# Mutations in a helical minibinder against a Fido domain protein

A tryptophan on one of the target's helices stands out in the binding site studied here, a surface that mixes hydrophobic side chains with arginines and glutamates. The target is a Fido domain-containing protein from Pseudomonadota, and the sequence used may cover only one domain of it.

Target sequence: MLGLQHVKITPKMLRLVSEVDEFKGAWSAMENHTTSLQLLGDVSSFGRNFKEIASSWQDQPLDVDLLCRLHAAFTGSKQVSLFKESSMALQVMKGDSLLGALDVASPAEVRNLMPRLMSWTEKALEEKEFHPLFVIAIFTAIYLQFCPFEKGNQKLARLLVILLMFKAGYGYAPYSMLDDLLQERAEDYYKALTHTQKTLATGKIDWDVWLEFFFELLKAQKDKLQVRIEKGGSEIANMPGLSTKILKLFDKHDRLSMKEIERYTRGKRSTLKLRLGELVEGGYLMRHGKARATWYSRV

Starting design, a minibinder of 70 residues: MAGLSPEERAERRRRNKIRVDNWAHEKIAAILWQRRRERGGPLSEEEEEAETQEVIAEVDAEAAEMLAAM

Backbone model:
Amino acid sequence: MLGLQHVKITPKMLRLVSEVDEFKGAWSAMENHTTSLQLLGDVSSFGRNFKEIASSWQDQPLDVDLLCRLHAAFTGSKQVSLFKESSMALQVMKGDSLLGALDVASPAEVRNLMPRLMSWTEKALEEKEFHPLFVIAIFTAIYLQFCPFEKGNQKLARLLVILLMFKAGYGYAPYSMLDDLLQERAEDYYKALTHTQKTLATGKIDWDVWLEFFFELLKAQKDKLQVRIEKGGSEIANMPGLSTKILKLFDKHDRLSMKEIERYTRGKRSTLKLRLGELVEGGYLMRHGKARATWYSRV
Amino acid sequence: MAGLSPEERAERRRRNKIRVDNWAHEKIAAILWQRRRERGGPLSEEEEEAETQEVIAEVDAEAAEMLAAM
């Protein structure tokens, strides 16, 4: 289960990991040049809460206590979450259709073994004996087979993938969520979890199917973001000059009214209305208020 | 260098501990999973806790012997 020395690294796994790592490097270079990513503006609901989650993590080890606090935070609970007390099954859905259910760890197994999983994951990521994407993949599969909470296990798994990737230097992870990608791949997701569980019982765990699935998912994640960045860059390069001038105002201003934008740009009001409408429709600005109280902010 | 330095010996012990801990986690899970499949029905909460702790203790004892031999 936790023995990465049992993993047979295939050429396909190497190719997938290499593509993800290439994008990690490209993203880091973009962060040093700063501008196009702020213009994307489209941060998922996860990204909006990311600072709160990151602050609760920054001085804390990756342990059971942190896991329970993360669960409580994303579910909106004011009390630290507790592990499940009843047996359950993990239900895998595609849309409204149940693909199947997996037997998962008992409450006793979770109480006694979840701390070992958390400790292993922290040590493996800190000591860097294994490539971090392999550690994160293995953690995710085992976490899902434990299903430590009464509900929200699969949603928390996706949050944990993003947080662990971010901690491991994949700075783009919060900007491309896994939810829709998993729905598109629900059959393969179920098959990979089922296969992993079946081979665990034989004492000869086979990670190949899960690792291929997981790395293909991460490739799809970065590909989706890469398309958005390329589309956004092309849209900015082809923008009317007034639209670019408007956007530049928000480098120095958190919010501006139509009157202020008109004053700073000296553009015609009718043309400004058109450009602002296009920028809101394109996801570059947000419109607030009504009528004469209308103002804009960068997304 | 003719032998392992103190730092190299500490590193080898650390790696061996990781390998044995990984083996133990896998072994515990495999035993518990197999027993659940074989018995065909649920245990009481108290029985499940006792079985889980018994398997953990047995495997951990074996892991300690493995480490001592390394």

All structures and binding effects described here are computed predictions, and none has been measured.

The binder meets the target with two helices. On helix 1, binder N22 hydrogen-bonds to the tryptophan, target W120, while binder I28, A29, L32 and W33 rest against the target surface and binder R14 and R36 form salt bridges. Helix 2 lies along target residues A108 to R116. Each mutant is made from the current lead, meaning the best design so far, and is judged against it.

## E26->R/R37->L

The double mutant E26->R/R37->L is far less likely to bind, by the model. In the starting design, binder E26 on helix 1 hydrogen-bonds to target H6 and lies against target M1 and I205, whereas binder R37 only grazes target A201. The mutant cannot be placed on the target with confidence, so its new contacts are unknown. Replacing a hydrogen-bond acceptor with a longer, positive side chain may disrupt the pairing with H6, but the two mutations cannot be judged separately. Neither is kept.

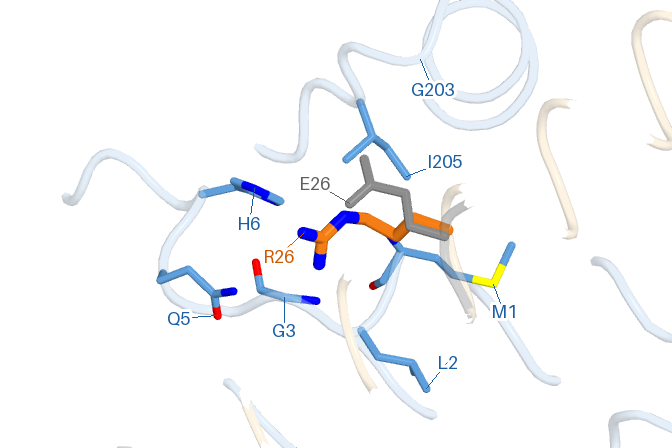
The mutation E26->R, laid onto the earlier design's pose, with the old side chain in gray, the new one in orange and target residues including M1, H6 and I205 in blue. Here and below, any dashes link polar atoms that lie close in one sampled model; the text goes by what most predictions agree on, which may be fewer bonds.

## L32->W

L32->W is expected to reduce affinity sharply and is dropped. The binder's leucine on helix 1 sits against target E109, and with tryptophan in its place no reliable bound arrangement emerges. A plausible reading is that this space accepts a medium aliphatic side chain but cannot accommodate a broad, rigid indole.

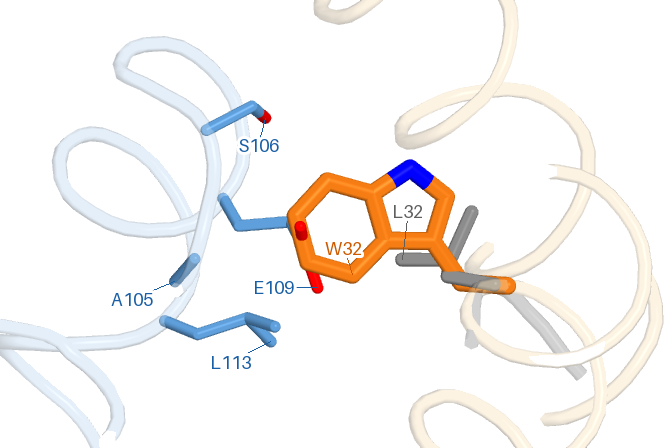
L32->W superimposed on the earlier design's pose, with target A105, S106, E109 and L113.

## E49->V/I56->D

Together, E49->V/I56->D are expected to hurt badly. On helix 2, binder E49 forms a salt bridge with target R111 and a hydrogen bond to target N112, while binder I56 nestles against target N112 and L113. The mutant's position on the target is uncertain. Valine cannot make the glutamate's polar interactions, and aspartate would bring a charge next to a leucine, so either mutation could be responsible. The current lead is unchanged.

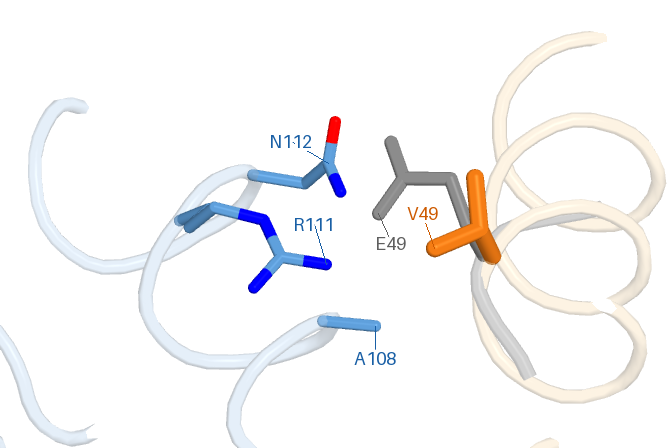
E49->V overlaid on the earlier design's pose, with target A108, R111 and N112.

## A30->M/D60->S

By the model, A30->M/D60->S makes the design much less likely to bind, and the pair is discarded. Binder A30 on helix 1 brushes target L200, and binder D60 on helix 2 forms a salt bridge with target R116. No dependable complex is predicted for the mutant. Methionine may crowd the loop or helix near L200, and serine gives up the charge that complements R116, but their shares in the loss are unresolved.

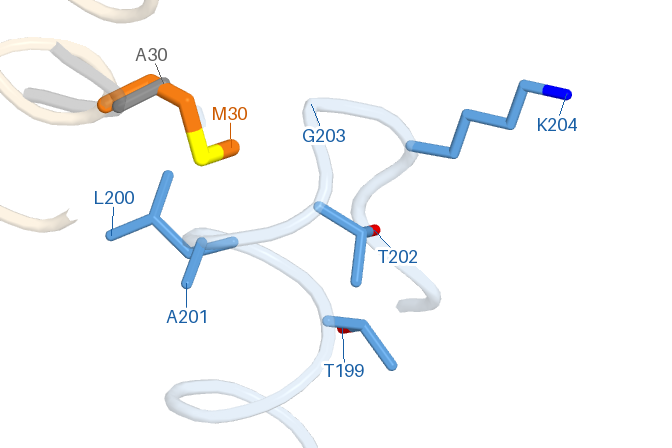
A30->M laid onto the earlier design's pose, beside target residues T199 through K204.

## I56->L

The mutation I56->L is expected to reduce affinity. The binder's isoleucine contacts target N112 and L113, and the leucine mutant is not positioned firmly enough to tell whether those contacts survive. The two side chains match in size and differ in branching, which suggests that shape matters here as well as hydrophobicity. Isoleucine stays.

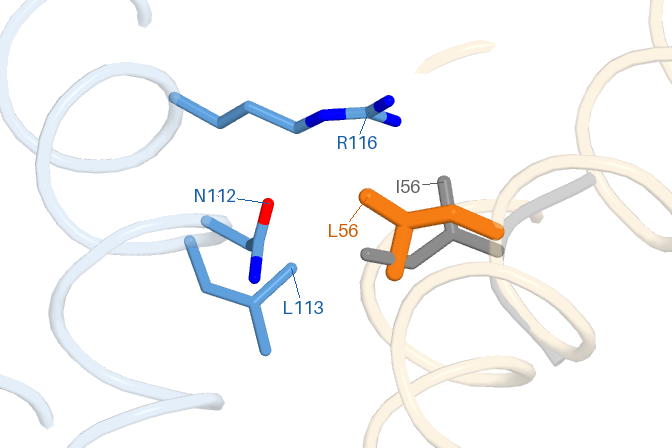
I56->L with target N112, L113 and R116.

## R36->I

With R36->I, the design is far less likely to bind, by the model. Binder R36 reaches from helix 1 to form a salt bridge with target E109. Isoleucine is shorter and uncharged, so loss of that pairing is a reasonable explanation, although there is no trustworthy model of the mutant complex to confirm it. The arginine is retained.

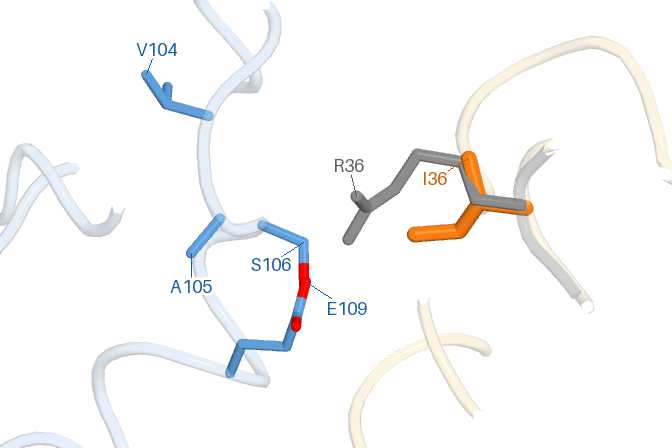
R36->I superimposed on the earlier design's pose, with target V104, A105, S106 and E109.

## E49->Y

E49->Y is expected to hurt severely and is not carried forward. It removes the binder carboxylate that engages target R111 and N112, and the prediction no longer settles on a binding mode. Tyrosine can form hydrogen bonds, but it is bulky and neutral. This single mutation points to a need for the acid at position 49, consistent with the earlier double mutant that placed valine there.

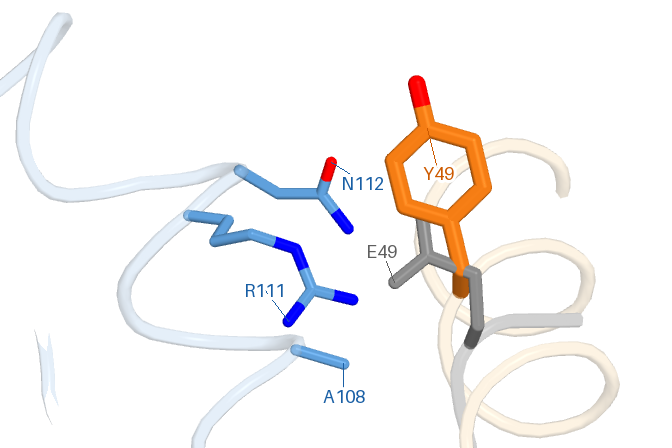
E49->Y with target A108, R111 and N112.

## T52->F

The mutation T52->F is expected to reduce affinity greatly. Binder T52 on helix 2 fits among target A108, E109 and N112, whereas the mutant has no convincing placement. Where the helices approach this closely, a phenyl ring probably demands more room than is available. The starting design remains the current lead.

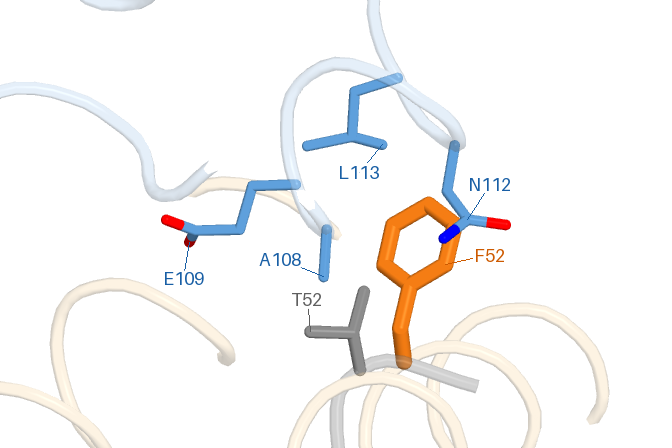
T52->F with target A108, E109, N112 and L113.

## D60->L

The D60->L mutant is much less likely to bind, by the model, and is set aside. Leucine cannot replace the salt bridge between binder D60 and target R116, and the resulting complex is too uncertain to inspect. Both mutants that remove this aspartate fare poorly, which suggests that its negative charge helps to hold helix 2 in place.

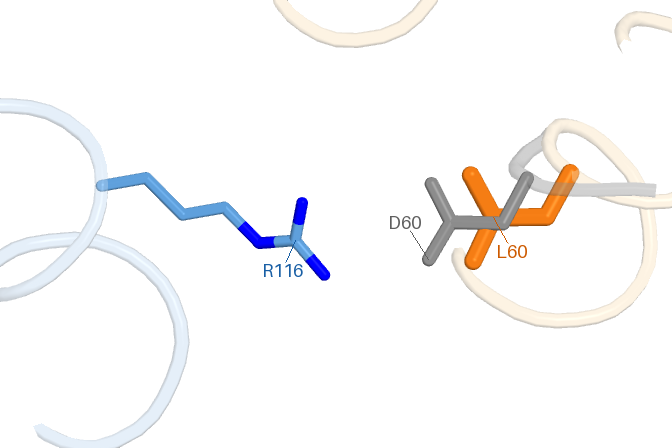
D60->L beside target R116.

## E48->S

E48->S is expected to enhance affinity. The binder's glutamate on helix 2 only skims target S106 and A108, whereas the serine forms a hydrogen bond to S106. Nearby, binder T52 loses its contact with target A108. The short side chain appears to put a hydroxyl at a suitable distance from the target loop, turning a glancing contact into a specific one. This mutant becomes the current lead.

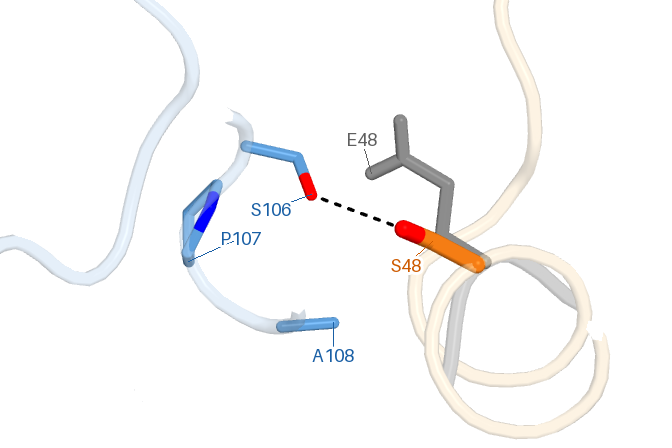
E48->S with target S106, P107 and A108.

## S48->Q

At the same position, S48->Q is expected to hurt. The hydrogen bond to target S106 disappears, and the binder's glutamine makes only faint contact with target S87, S106, P107 and A108. Glutamine is as long as the original glutamate but neutral, so serine's advantage probably comes from its reach and geometry more than from removal of the charge. Serine is kept.

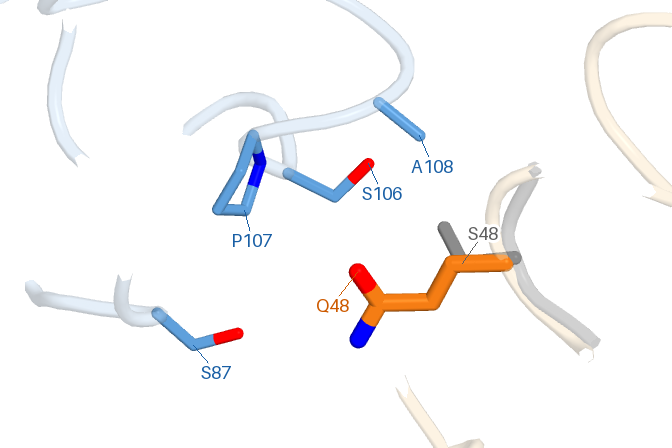
S48->Q with target S87, S106, P107 and A108.

## R36->P

R36->P leaves the design less likely to bind, by the model, and is rejected. In the current lead, binder R36 hydrogen-bonds to the backbone of target V104 as well as pairing with target E109. Proline makes no consistent contact with the target and may also distort helix 1. Taken with the isoleucine mutant, this suggests that the position benefits from a long, positive hydrogen-bond donor.

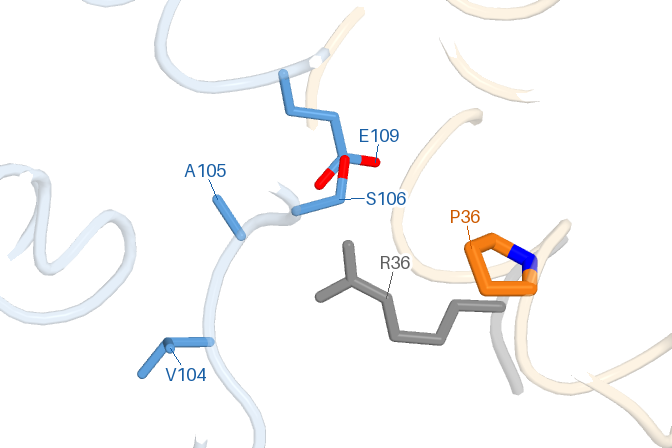
R36->P with target V104, A105, S106 and E109.

## N22->F

The mutation N22->F is expected to enhance affinity greatly. Binder N22 touches target G3 and hydrogen-bonds to target W120. Phenylalanine gives up that bond and presses against target G3, L4, W120, I138 and W207, while the backbone of binder I18 now hydrogen-bonds to W120. Binder R14 and R15 gain packing against target E127 and E129, respectively, and binder W33 loses contact with target L200.

The likely explanation is that the ring fills a hydrophobic pocket that asparagine leaves largely empty, while the target tryptophan still finds a polar partner. The mutant, carrying both S48 and F22, becomes the current lead.

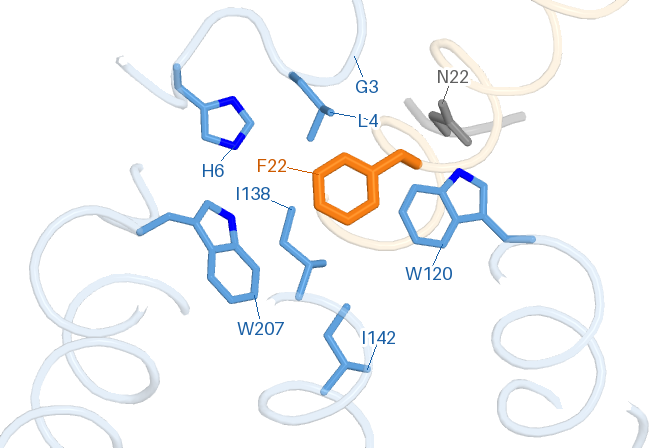
N22->F among target residues including G3, L4, W120, I138 and W207.

## G3->N

G3->N is expected to leave affinity about the same. Binder position 3 lies in a loop, and neither glycine nor asparagine engages the target steadily there. Binder E26 picks up a contact with target I205, with no evident benefit. The mutation is not adopted.

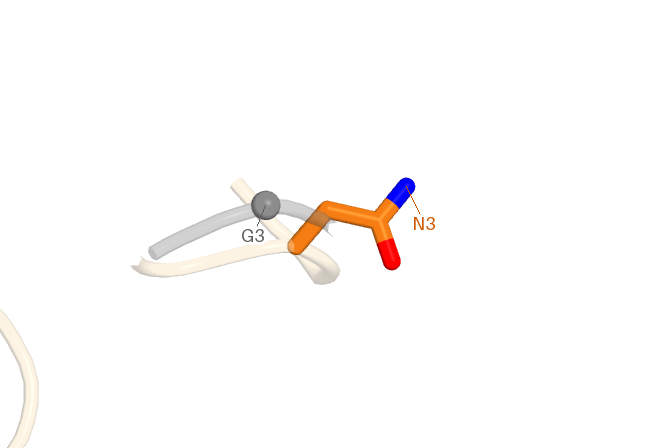
G3->N in the binder, with no target residue close enough to be drawn.

## R14->M

By the model, the R14->M mutant is about as likely to bind as the current lead. Binder R14 on helix 1 both lies against target E127 and forms a salt bridge with it, and methionine preserves only the packing. This salt bridge therefore seems dispensable, at least when a long side chain maintains the contact. The current lead keeps its arginine.

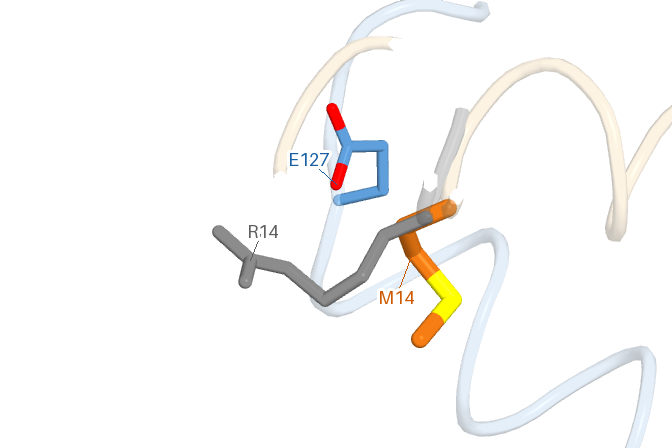
R14->M beside target E127.

## R15->E/E45->D

The pair R15->E/E45->D is expected to help. On helix 1, binder R15 touches target E129 and forms a salt bridge with it. The new glutamate rests against target E129 and F130, but places its negative charge near target E127 and E129. On helix 2, binder D45 preserves the salt bridge that E45 makes with target R111.

Elsewhere, binder R19 gains a hydrogen bond to the backbone of target L2, and binder F22 gains contact with target Q5. Binder M66 loses contact with target L2, and binder E11 comes close to the like-charged target E127. These contacts do not clearly explain the result, since the added packing comes with apparent repulsion, and neither mutation can be credited alone. Both are carried forward.

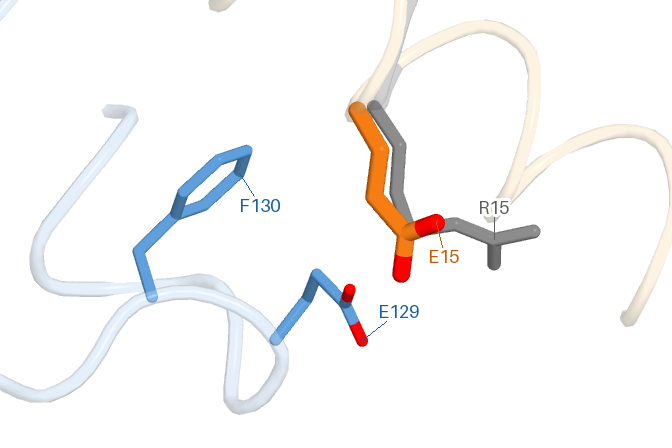
R15->E with target E129 and F130.

## The design with R15->E/N22->F/E45->D/E48->S

The best design overall carries these four mutations and is far more likely to bind than the starting design, by the model. Its interface is predicted with confidence.

Final sequence: MAGLSPEERAERRRENKIRVDFWAHEKIAAILWQRRRERGGPLSDEESEAETQEVIAEVDAEAAEMLAAM

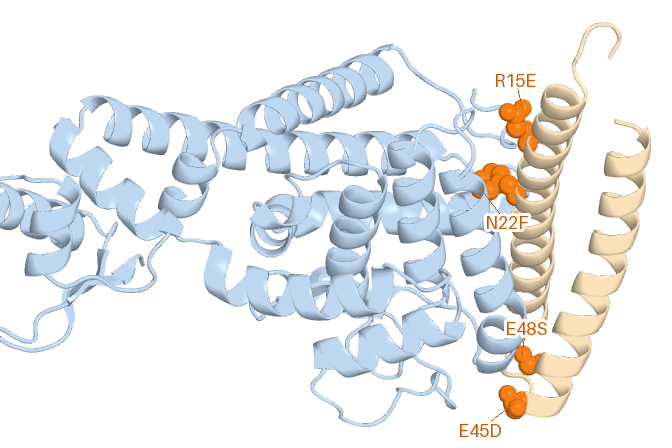
The whole final complex, with the target in pale blue, the binder in pale orange and the side chains from R15->E/N22->F/E45->D/E48->S as orange spheres.

## What this target wants from a binder

On helix 1, the predictions favor a large hydrophobic side chain at binder position 22, where phenylalanine sits among target L4, V7, W120, I138 and W207. They also favor leucine over tryptophan at position 32, and arginine at position 36 to reach target E109 and the backbone of V104. Binder E26, which hydrogen-bonds to target H6 and W207 in the final design, and the small A30 seem worth preserving, although each is changed only as part of a pair. Binder I18 and W33 pack broadly against the target but remain untested.

On helix 2, the predictions favor acids at binder positions 49 and 60, facing target R111 and R116. Close fit appears to matter around them, with serine at 48 bonding to target S106, a compact threonine at 52, and isoleucine at 56 against target L113.

The changes to avoid, by these predictions, are bulky aromatics at binder positions 32 and 52, longer polar side chains at 48, altered branching at 56, and loss of the charges at 36, 49 and 60. Charge complementarity seems to matter less near target E127 and E129, where the modelled interface tolerates losing a salt bridge while packing is maintained.